The target is a STAS domain-containing protein from Acidobacteriota, possibly one domain of it: MRQKGNTGNLMNVRSRREGNVAVIYAGDYLNKLSGERIERECQNQLDAGCQSLILSFKETQLVNSIGVSILLGVLDAAEKVGATLVFSDLNKANNELFDMLGLSLHVKIMDDEQAAISALQPATIQNHA

The starting binder is a 118-residue nanobody: EVQLVESGGGLVQAGGSLRLSCAASGSISLGDNIRWYRQAPGKQRELVASIIGPTRTGYVDSVKGRFTISRDNAENTLYLQMNSLKPEDTAVYYCWDRKGLFSSDEYWGQGTQVTVSS

The predicted pose of the binder on its target:
Amino acid sequence: MRQKGNTGNLMNVRSRREGNVAVIYAGDYLNKLSGERIERECQNQLDAGCQSLILSFKETQLVNSIGVSILLGVLDAAEKVGATLVFSDLNKANNELFDMLGLSLHVKIMDDEQAAISALQPATIQNHA
Amino acid sequence: EVQLVESGGGLVQAGGSLRLSCAASGSISLGDNIRWYRQAPGKQRELVASIIGPTRTGYVDSVKGRFTISRDNAENTLYLQMNSLKPEDTAVYYCWDRKGLFSSDEYWGQGTQVTVSS
Repeated sequence: MRQKGNTGNLMNVRSRREGNVAVIYAGDYLNKLSGERIERECQNQLDAGCQSLILSFKETQLVNSIGVSILLGVLDAAEKVGATLVFSDLNKANNELFDMLGLSLHVKIMDDEQAAISALQPATIQNHA
Repeated sequence: EVQLVESGGGLVQAGGSLRLSCAASGSISLGDNIRWYRQAPGKQRELVASIIGPTRTGYVDSVKGRFTISRDNAENTLYLQMNSLKPEDTAVYYCWDRKGLFSSDEYWGQGTQVTVSS
């Protein structure tokens, strides 16, 4: 039986905006299906002109290789349009896995959403008063 | 059996260039996670550059802007173009290939020596 309060469309992934930054949530298991939903949501944000994306692993327990491979394509899509994509909130196991994969050379990995949001906000607070 | 063979190392003056090649033997294709490592005397082997997936490249900070990693799928070969070489780039350079992202099957080349004189 599906749980009441499911966040809606099963074909869409949960996301939110904080200023000009989009935060997209990977869900509990990153695999082919969820990876494709993440890819669609990231592309929707990029098509709408968003230049700053966070992929949050806050809710993510497990990843598989197909899901990770799809995320590499998402990184390419963001780079193609000059947008920045960072990862945040990896648990210990996923952090070790991504380190083994060498992903830190390819994507910036931040400790949490606030650190990632702060890094991606425009430099409007550089005291140009 | 899969074998990776590096070539292109040698002695070069500081400021010079070298191009390293890594050919995969037989009919085995290079995988989706391929890397150059280097090991200087008395140091641990360190990651230099990588390609993940079809086109995504990454570099350690000390080589960004000077080194370029690339692959030629038709030739089944990985390259490292090294420009503006410095004495601290002196090392044995190794290519590395992992068949699957989560696989324990990884393959190392034998290494090629790069020596940069001042």

Residues are numbered sequentially along each chain, not by an antibody scheme. All structures and binding effects here are computed, not observed.

The site is mostly helical. The binder's CDR2 meets target L72, D76 and H106, while F102 in CDR3 lies against target V63, N64, S65, V68, L97 and L101. Binder R35 hydrogen-bonds to the backbone of target M100 and L101. Each design mutates the best sequence so far, called the template.

## Design 1

I52→S + R56→T + Y59→M all fall in CDR2. I52 packs against target L72, L103 and H106, R56 forms salt bridges with target D76 and E79, and Y59 grazes target L105. This variant is predicted to perform worse than the template. No reliable pose emerges, perhaps because small polar residues at 52 and 56 cover too little surface.

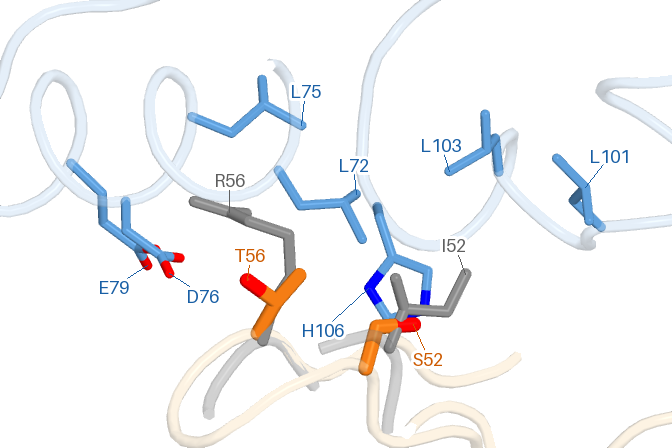
R56→T and I52→S on the template's pose near target L72, D76 and H106, with old side chains gray, new ones orange and target residues blue. Only one of the repeated predictions is pictured each time, with dashes for its possible hydrogen bonds; the text counts only contacts that most of the models share.

## Design 2

In G53→P + T57→S + L101→I, the first two residues brush target L72 and H106 respectively, while binder L101 rests on target S65 and L101. Taking these on would mean a predicted loss of binding. The complex is too uncertain to read, though proline may strain the CDR2 backbone.

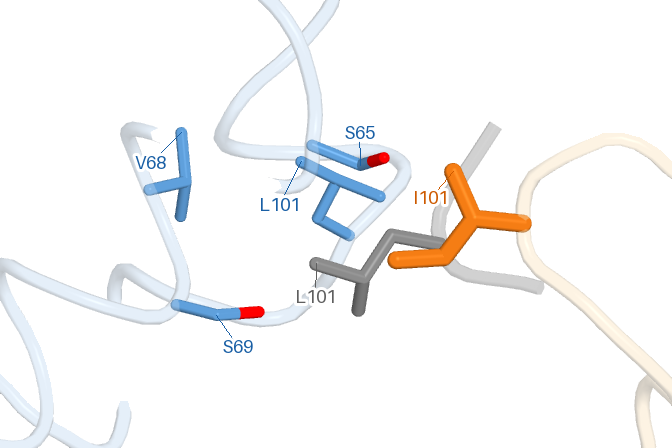
Binder L101→I beside target S65, V68, S69 and L101.

## Design 3

R56→A + G58→S + L101→I changes the salt-bridging arginine, a glycine skimming target L105 and H106, and the same CDR3 leucine. The target is expected to be held more weakly. There is no dependable pose, but alanine could replace little of the arginine's packing.

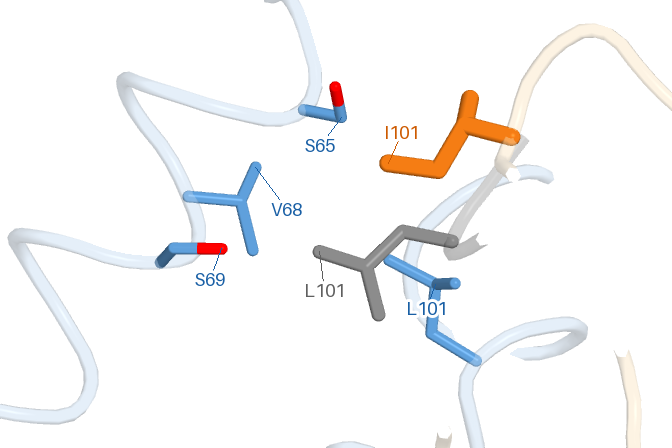
Binder L101→I on the template's pose, near target S65 and L101.

## Design 4

G53→R + G58→A + L101→I alters the glycines beside target L72 and H106, plus the leucine on target S65. The variant again performs worse in the prediction, with no trustworthy pose. Isoleucine's branching near the backbone may fit poorly at binder 101, but it never appears alone.

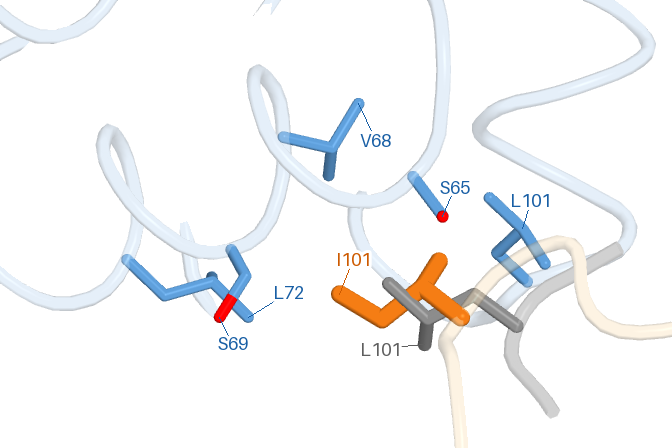
Binder L101→I among target S65, V68, L72 and L101.

## Design 5

S50→Y + G58→S + Y59→F replaces a serine that hydrogen-bonds to target H106 and two residues in light contact with target L105. The modelled result is a loss of binding. The binder finds no clear placement, possibly because tyrosine needs far more room than serine.

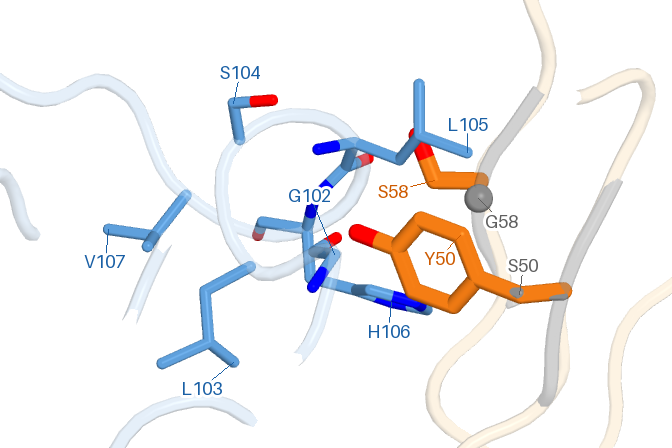
S50→Y and G58→S on the template's pose, by target L105 and H106.

## Design 6

S50→T adds one methyl group to the hydrogen-bond partner of target H106. The predicted grip weakens, and the pose becomes uncertain. This time the mutation stands alone. Threonine keeps the hydroxyl, so the likely problem is space or hydrogen-bond geometry.

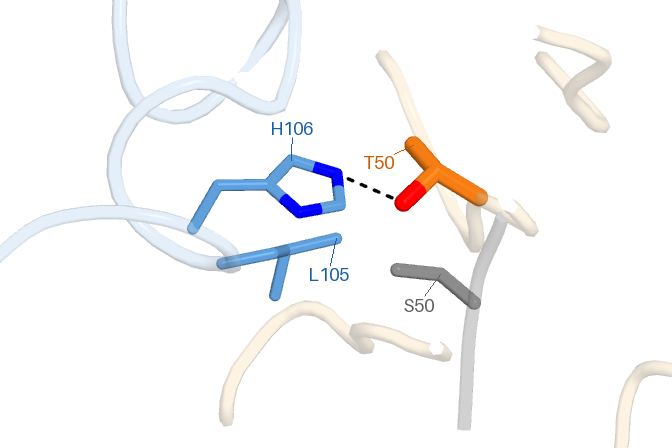
S50→T next to target L105 and H106.

## Design 7

N33→D + I52→L + G53→L spans CDR1 and CDR2. N33 hydrogen-bonds to the backbone of target L101, I52 sits on target L72, L103 and H106, and G53 just reaches L72. The variant is predicted to outperform the template, and all three mutations are carried forward.

D33 loses the hydrogen bond, L52 keeps target L72 and H106, and L53 lightly touches target S69 and L72. The leucines may suit this partly nonpolar surface, though the contacts don't clearly explain the gain.

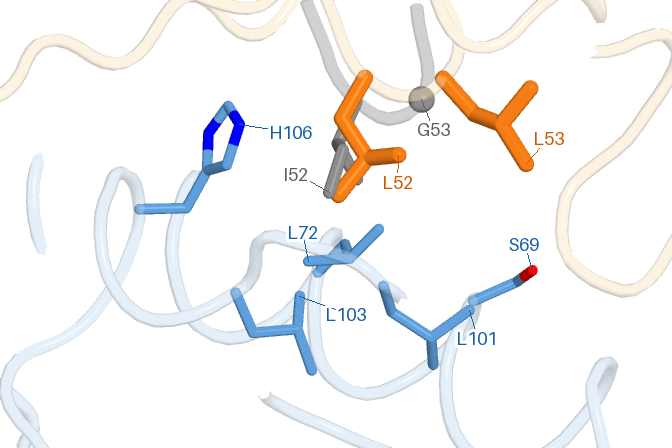
I52→L and G53→L facing target S69, L72 and H106.

## Design 8

In I34→L + P54→G + R56→F, the first two residues make no lasting target contact. R56 lies along target L72, L75 and H106 and pairs with D76 and E79. The computed result is a large improvement in binding, and this becomes the template.

F56 packs against target L72, G73 and D76, with a backbone hydrogen bond to H106. The salt bridges prove dispensable. A flat ring plausibly suits the helix where G73 leaves room, and binder G54 may relax the loop, but the credit can't be divided.

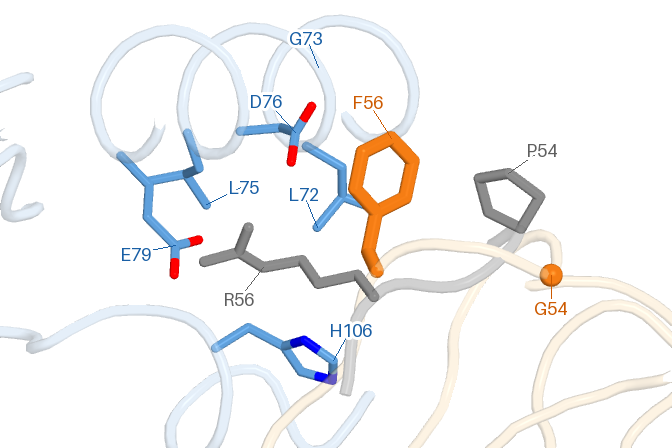
R56→F and P54→G near target L72, G73, D76 and E79.

## Design 9

S50→N + G58→D + R98→W changes two neighbors of target H106, along with a CDR3 arginine that packs on target M100 and hydrogen-bonds to its backbone. The target is expected to be held far more weakly. No credible pose remains. Asparagine may crowd position 50, and tryptophan is unlikely to reproduce arginine's reach to the backbone.

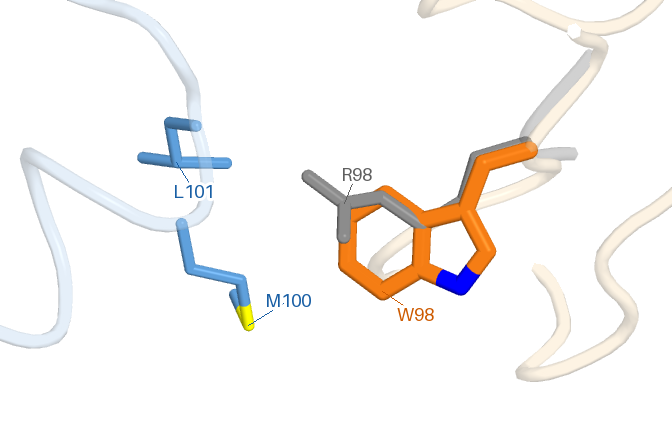
R98→W on the template's pose, beside target M100 and L101.

## Design 10

In S29→F + D33→Y + L52→I, S29 has no steady contact, D33 grazes target L101, and L52 rests on target L72 and H106. Predicted performance falls far below the template's, without a settled pose. The starting design accommodates isoleucine at 52, so the new CDR1 rings are also suspects.

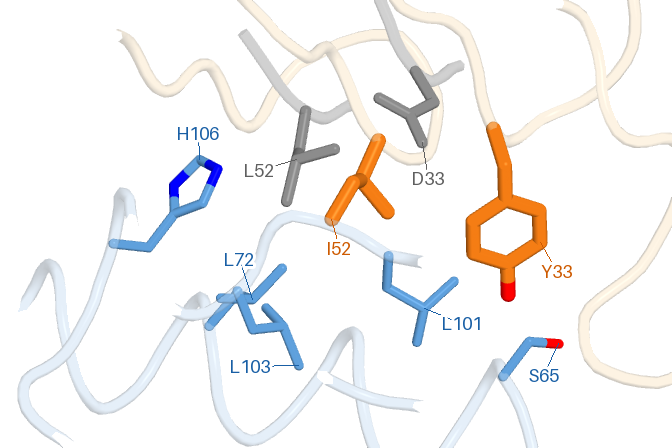
L52→I and D33→Y near target L72, L101 and H106.

## Design 11

S50→P + L53→P + G58→F replaces the serine bonded to target H106, a leucine now packed on target S69, and the glycine by target L105. The result would be a large predicted loss of binding. The placement is unreliable, and two prolines could well distort CDR2.

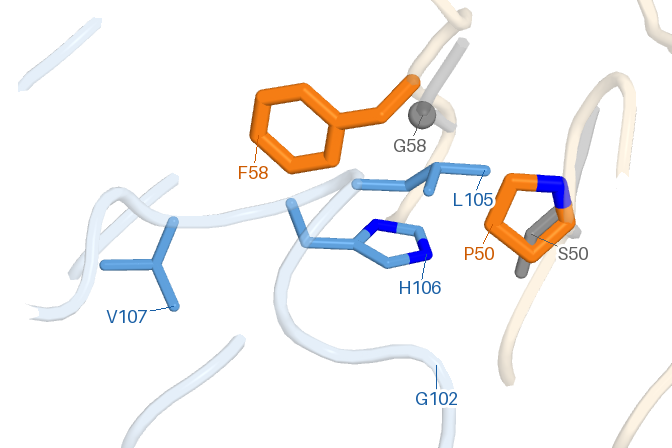
G58→F and S50→P on the template's pose, around target L105 and H106.

## Design 12

E106→Y changes a binder CDR3 residue with no steady target contact. The target is predicted to be held more tightly, and the mutation joins the template. Y106 makes no steady contact either, so the interface doesn't explain the gain. An indirect effect on the loop or on charge is possible.

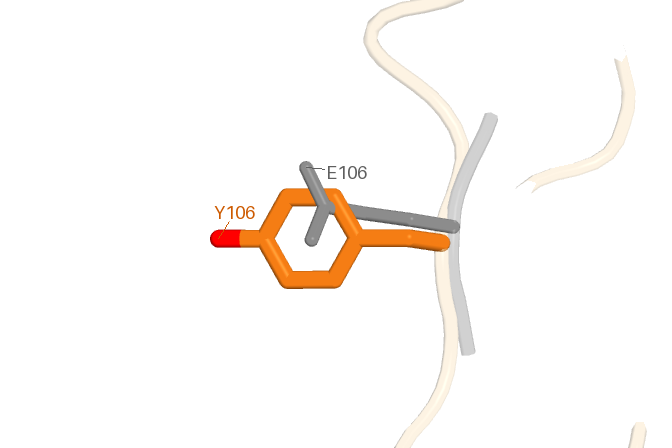
Binder E106→Y, with no target residue close enough to draw.

## Design 13

D33→R + L52→I + F56→N alters the light contact with target L101 and both residues that pack on target L72. The variant performs far worse in the model. No firm pose is found, but asparagine would probably cover the helix less well than a ring.

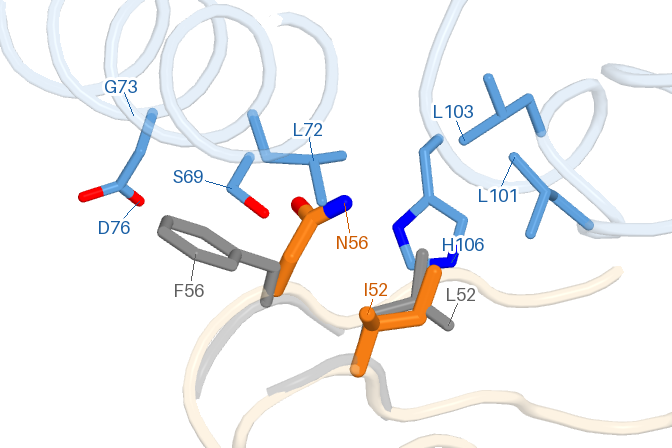
F56→N and L52→I on the template's pose, facing target L72, G73 and D76.

## Design 14

D33→S + S50→K + L52→F changes the aspartate near target L101 and two residues nestled against target H106. A large loss of binding is predicted. The pose is unresolved, and two bigger side chains may overfill the space around the histidine.

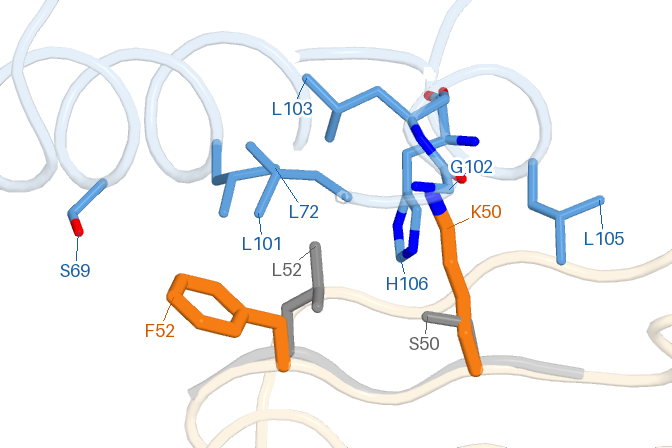
L52→F and S50→K on the template's pose, near target L72 and H106.

## Design 15

D33→N + S50→I + L101→F restores the asparagine near target L101, replaces H106's serine partner, and enlarges a binder leucine that now only brushes target S65, S69, M100 and L101. The expected hold is far weaker, with no convincing pose. Isoleucine at 50 is a likely contributor, since it branches like threonine and lacks the hydroxyl.

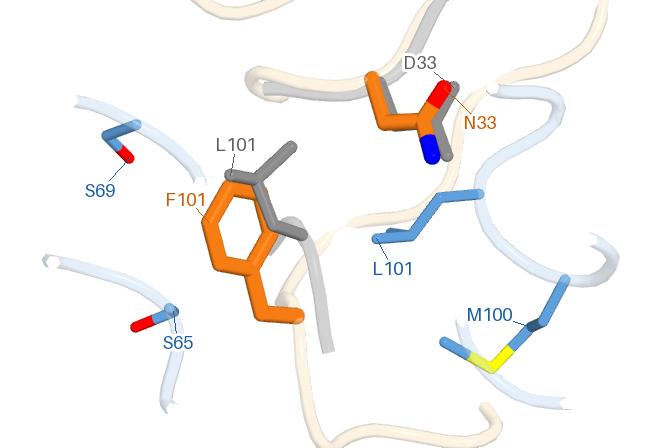
Binder L101→F and D33→N on the template's pose, by target S65, M100 and L101.

## Design 16

In S50→F + L53→F + T57→S, S50 bonds to target H106, L53 lies on target S69, and T57 now makes a backbone hydrogen bond with H106. The variant is computed to perform far worse than the template. Its pose is indeterminate, but crowding at 50 is again plausible.

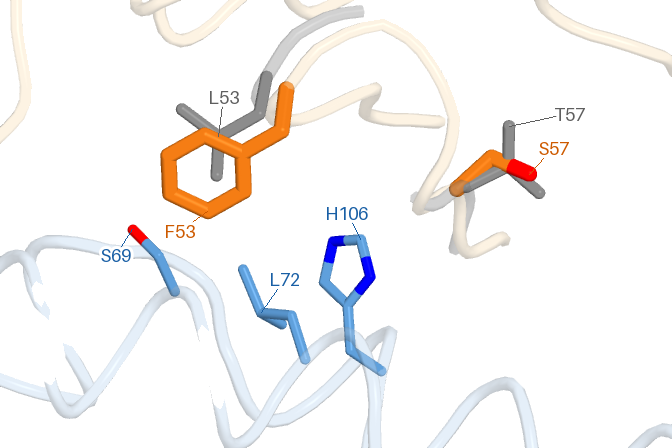
L53→F and T57→S on the template's pose, beside target S69, L72 and H106.

## Design 17

L53→H + F56→Y + Y59→F changes the residues on target S69, on the L72, G73 and D76 patch, and beside L105. The predicted result is essentially no change in binding, so the template stays.

H53 hydrogen-bonds to target S69, Y56 covers the same patch as phenylalanine, and F59 still grazes target L105. These positions seem to tolerate swaps that preserve their contacts.

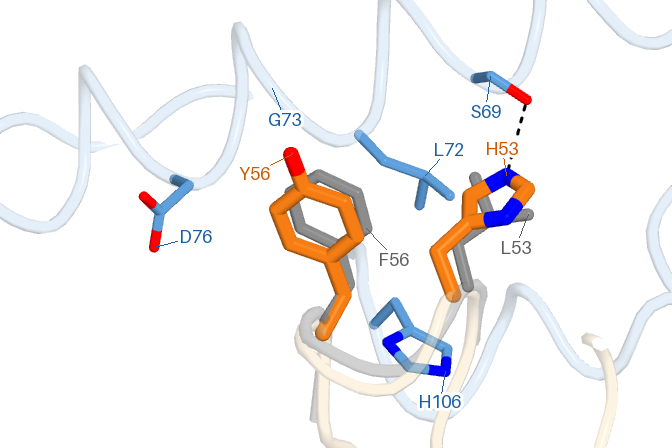
F56→Y and L53→H against target S69, L72, G73 and D76.

## The resulting binder

The best overall is design 12, which carries N33→D + I34→L + I52→L + G53→L + P54→G + R56→F + E106→Y. It is predicted to bind far better than the start, with a confidently modelled interface.

Its sequence is: EVQLVESGGGLVQAGGSLRLSCAASGSISLGDDLRWYRQAPGKQRELVASILLGTFTGYVDSVKGRFTISRDNAENTLYLQMNSLKPEDTAVYYCWDRKGLFSSDYYWGQGTQVTVSS

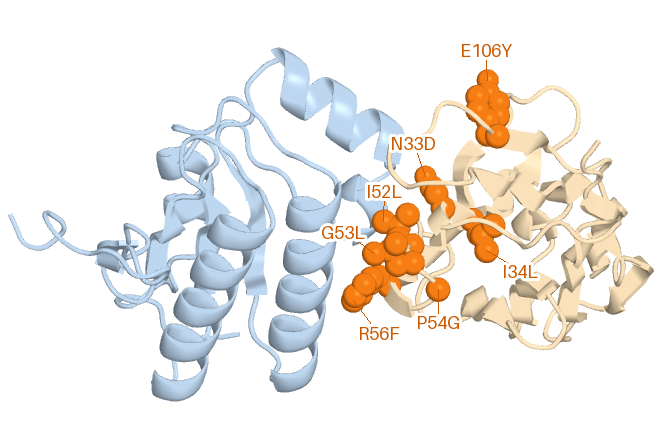
The whole complex, with the target pale blue, the binder pale orange and the mutated side chains as orange spheres.

## What this target wants

The predictions favor serine at binder 50 for target H106, leucine at 52 against L72 and H106, and an aromatic ring at 56 over L72, G73 and D76. Target S69 accepts either leucine's packing or histidine's hydrogen bond from binder 53. Tyrosine at binder 106 helps for unclear reasons.

The modelled interface also rests on binder R35 and R98 bonding to the target backbone around M100, T57's backbone bond to H106, L47 on target L105, and F102 on the patch around target V68 and L97. Of these, R35, L47 and F102 are never varied.

Above all, the predictions argue against replacing S50, where even threonine alone costs binding. They also disfavor small polar residues at 52 and 56, prolines at 50 and 53, and changes to binder G58 or L101, although that evidence comes only from combined mutations.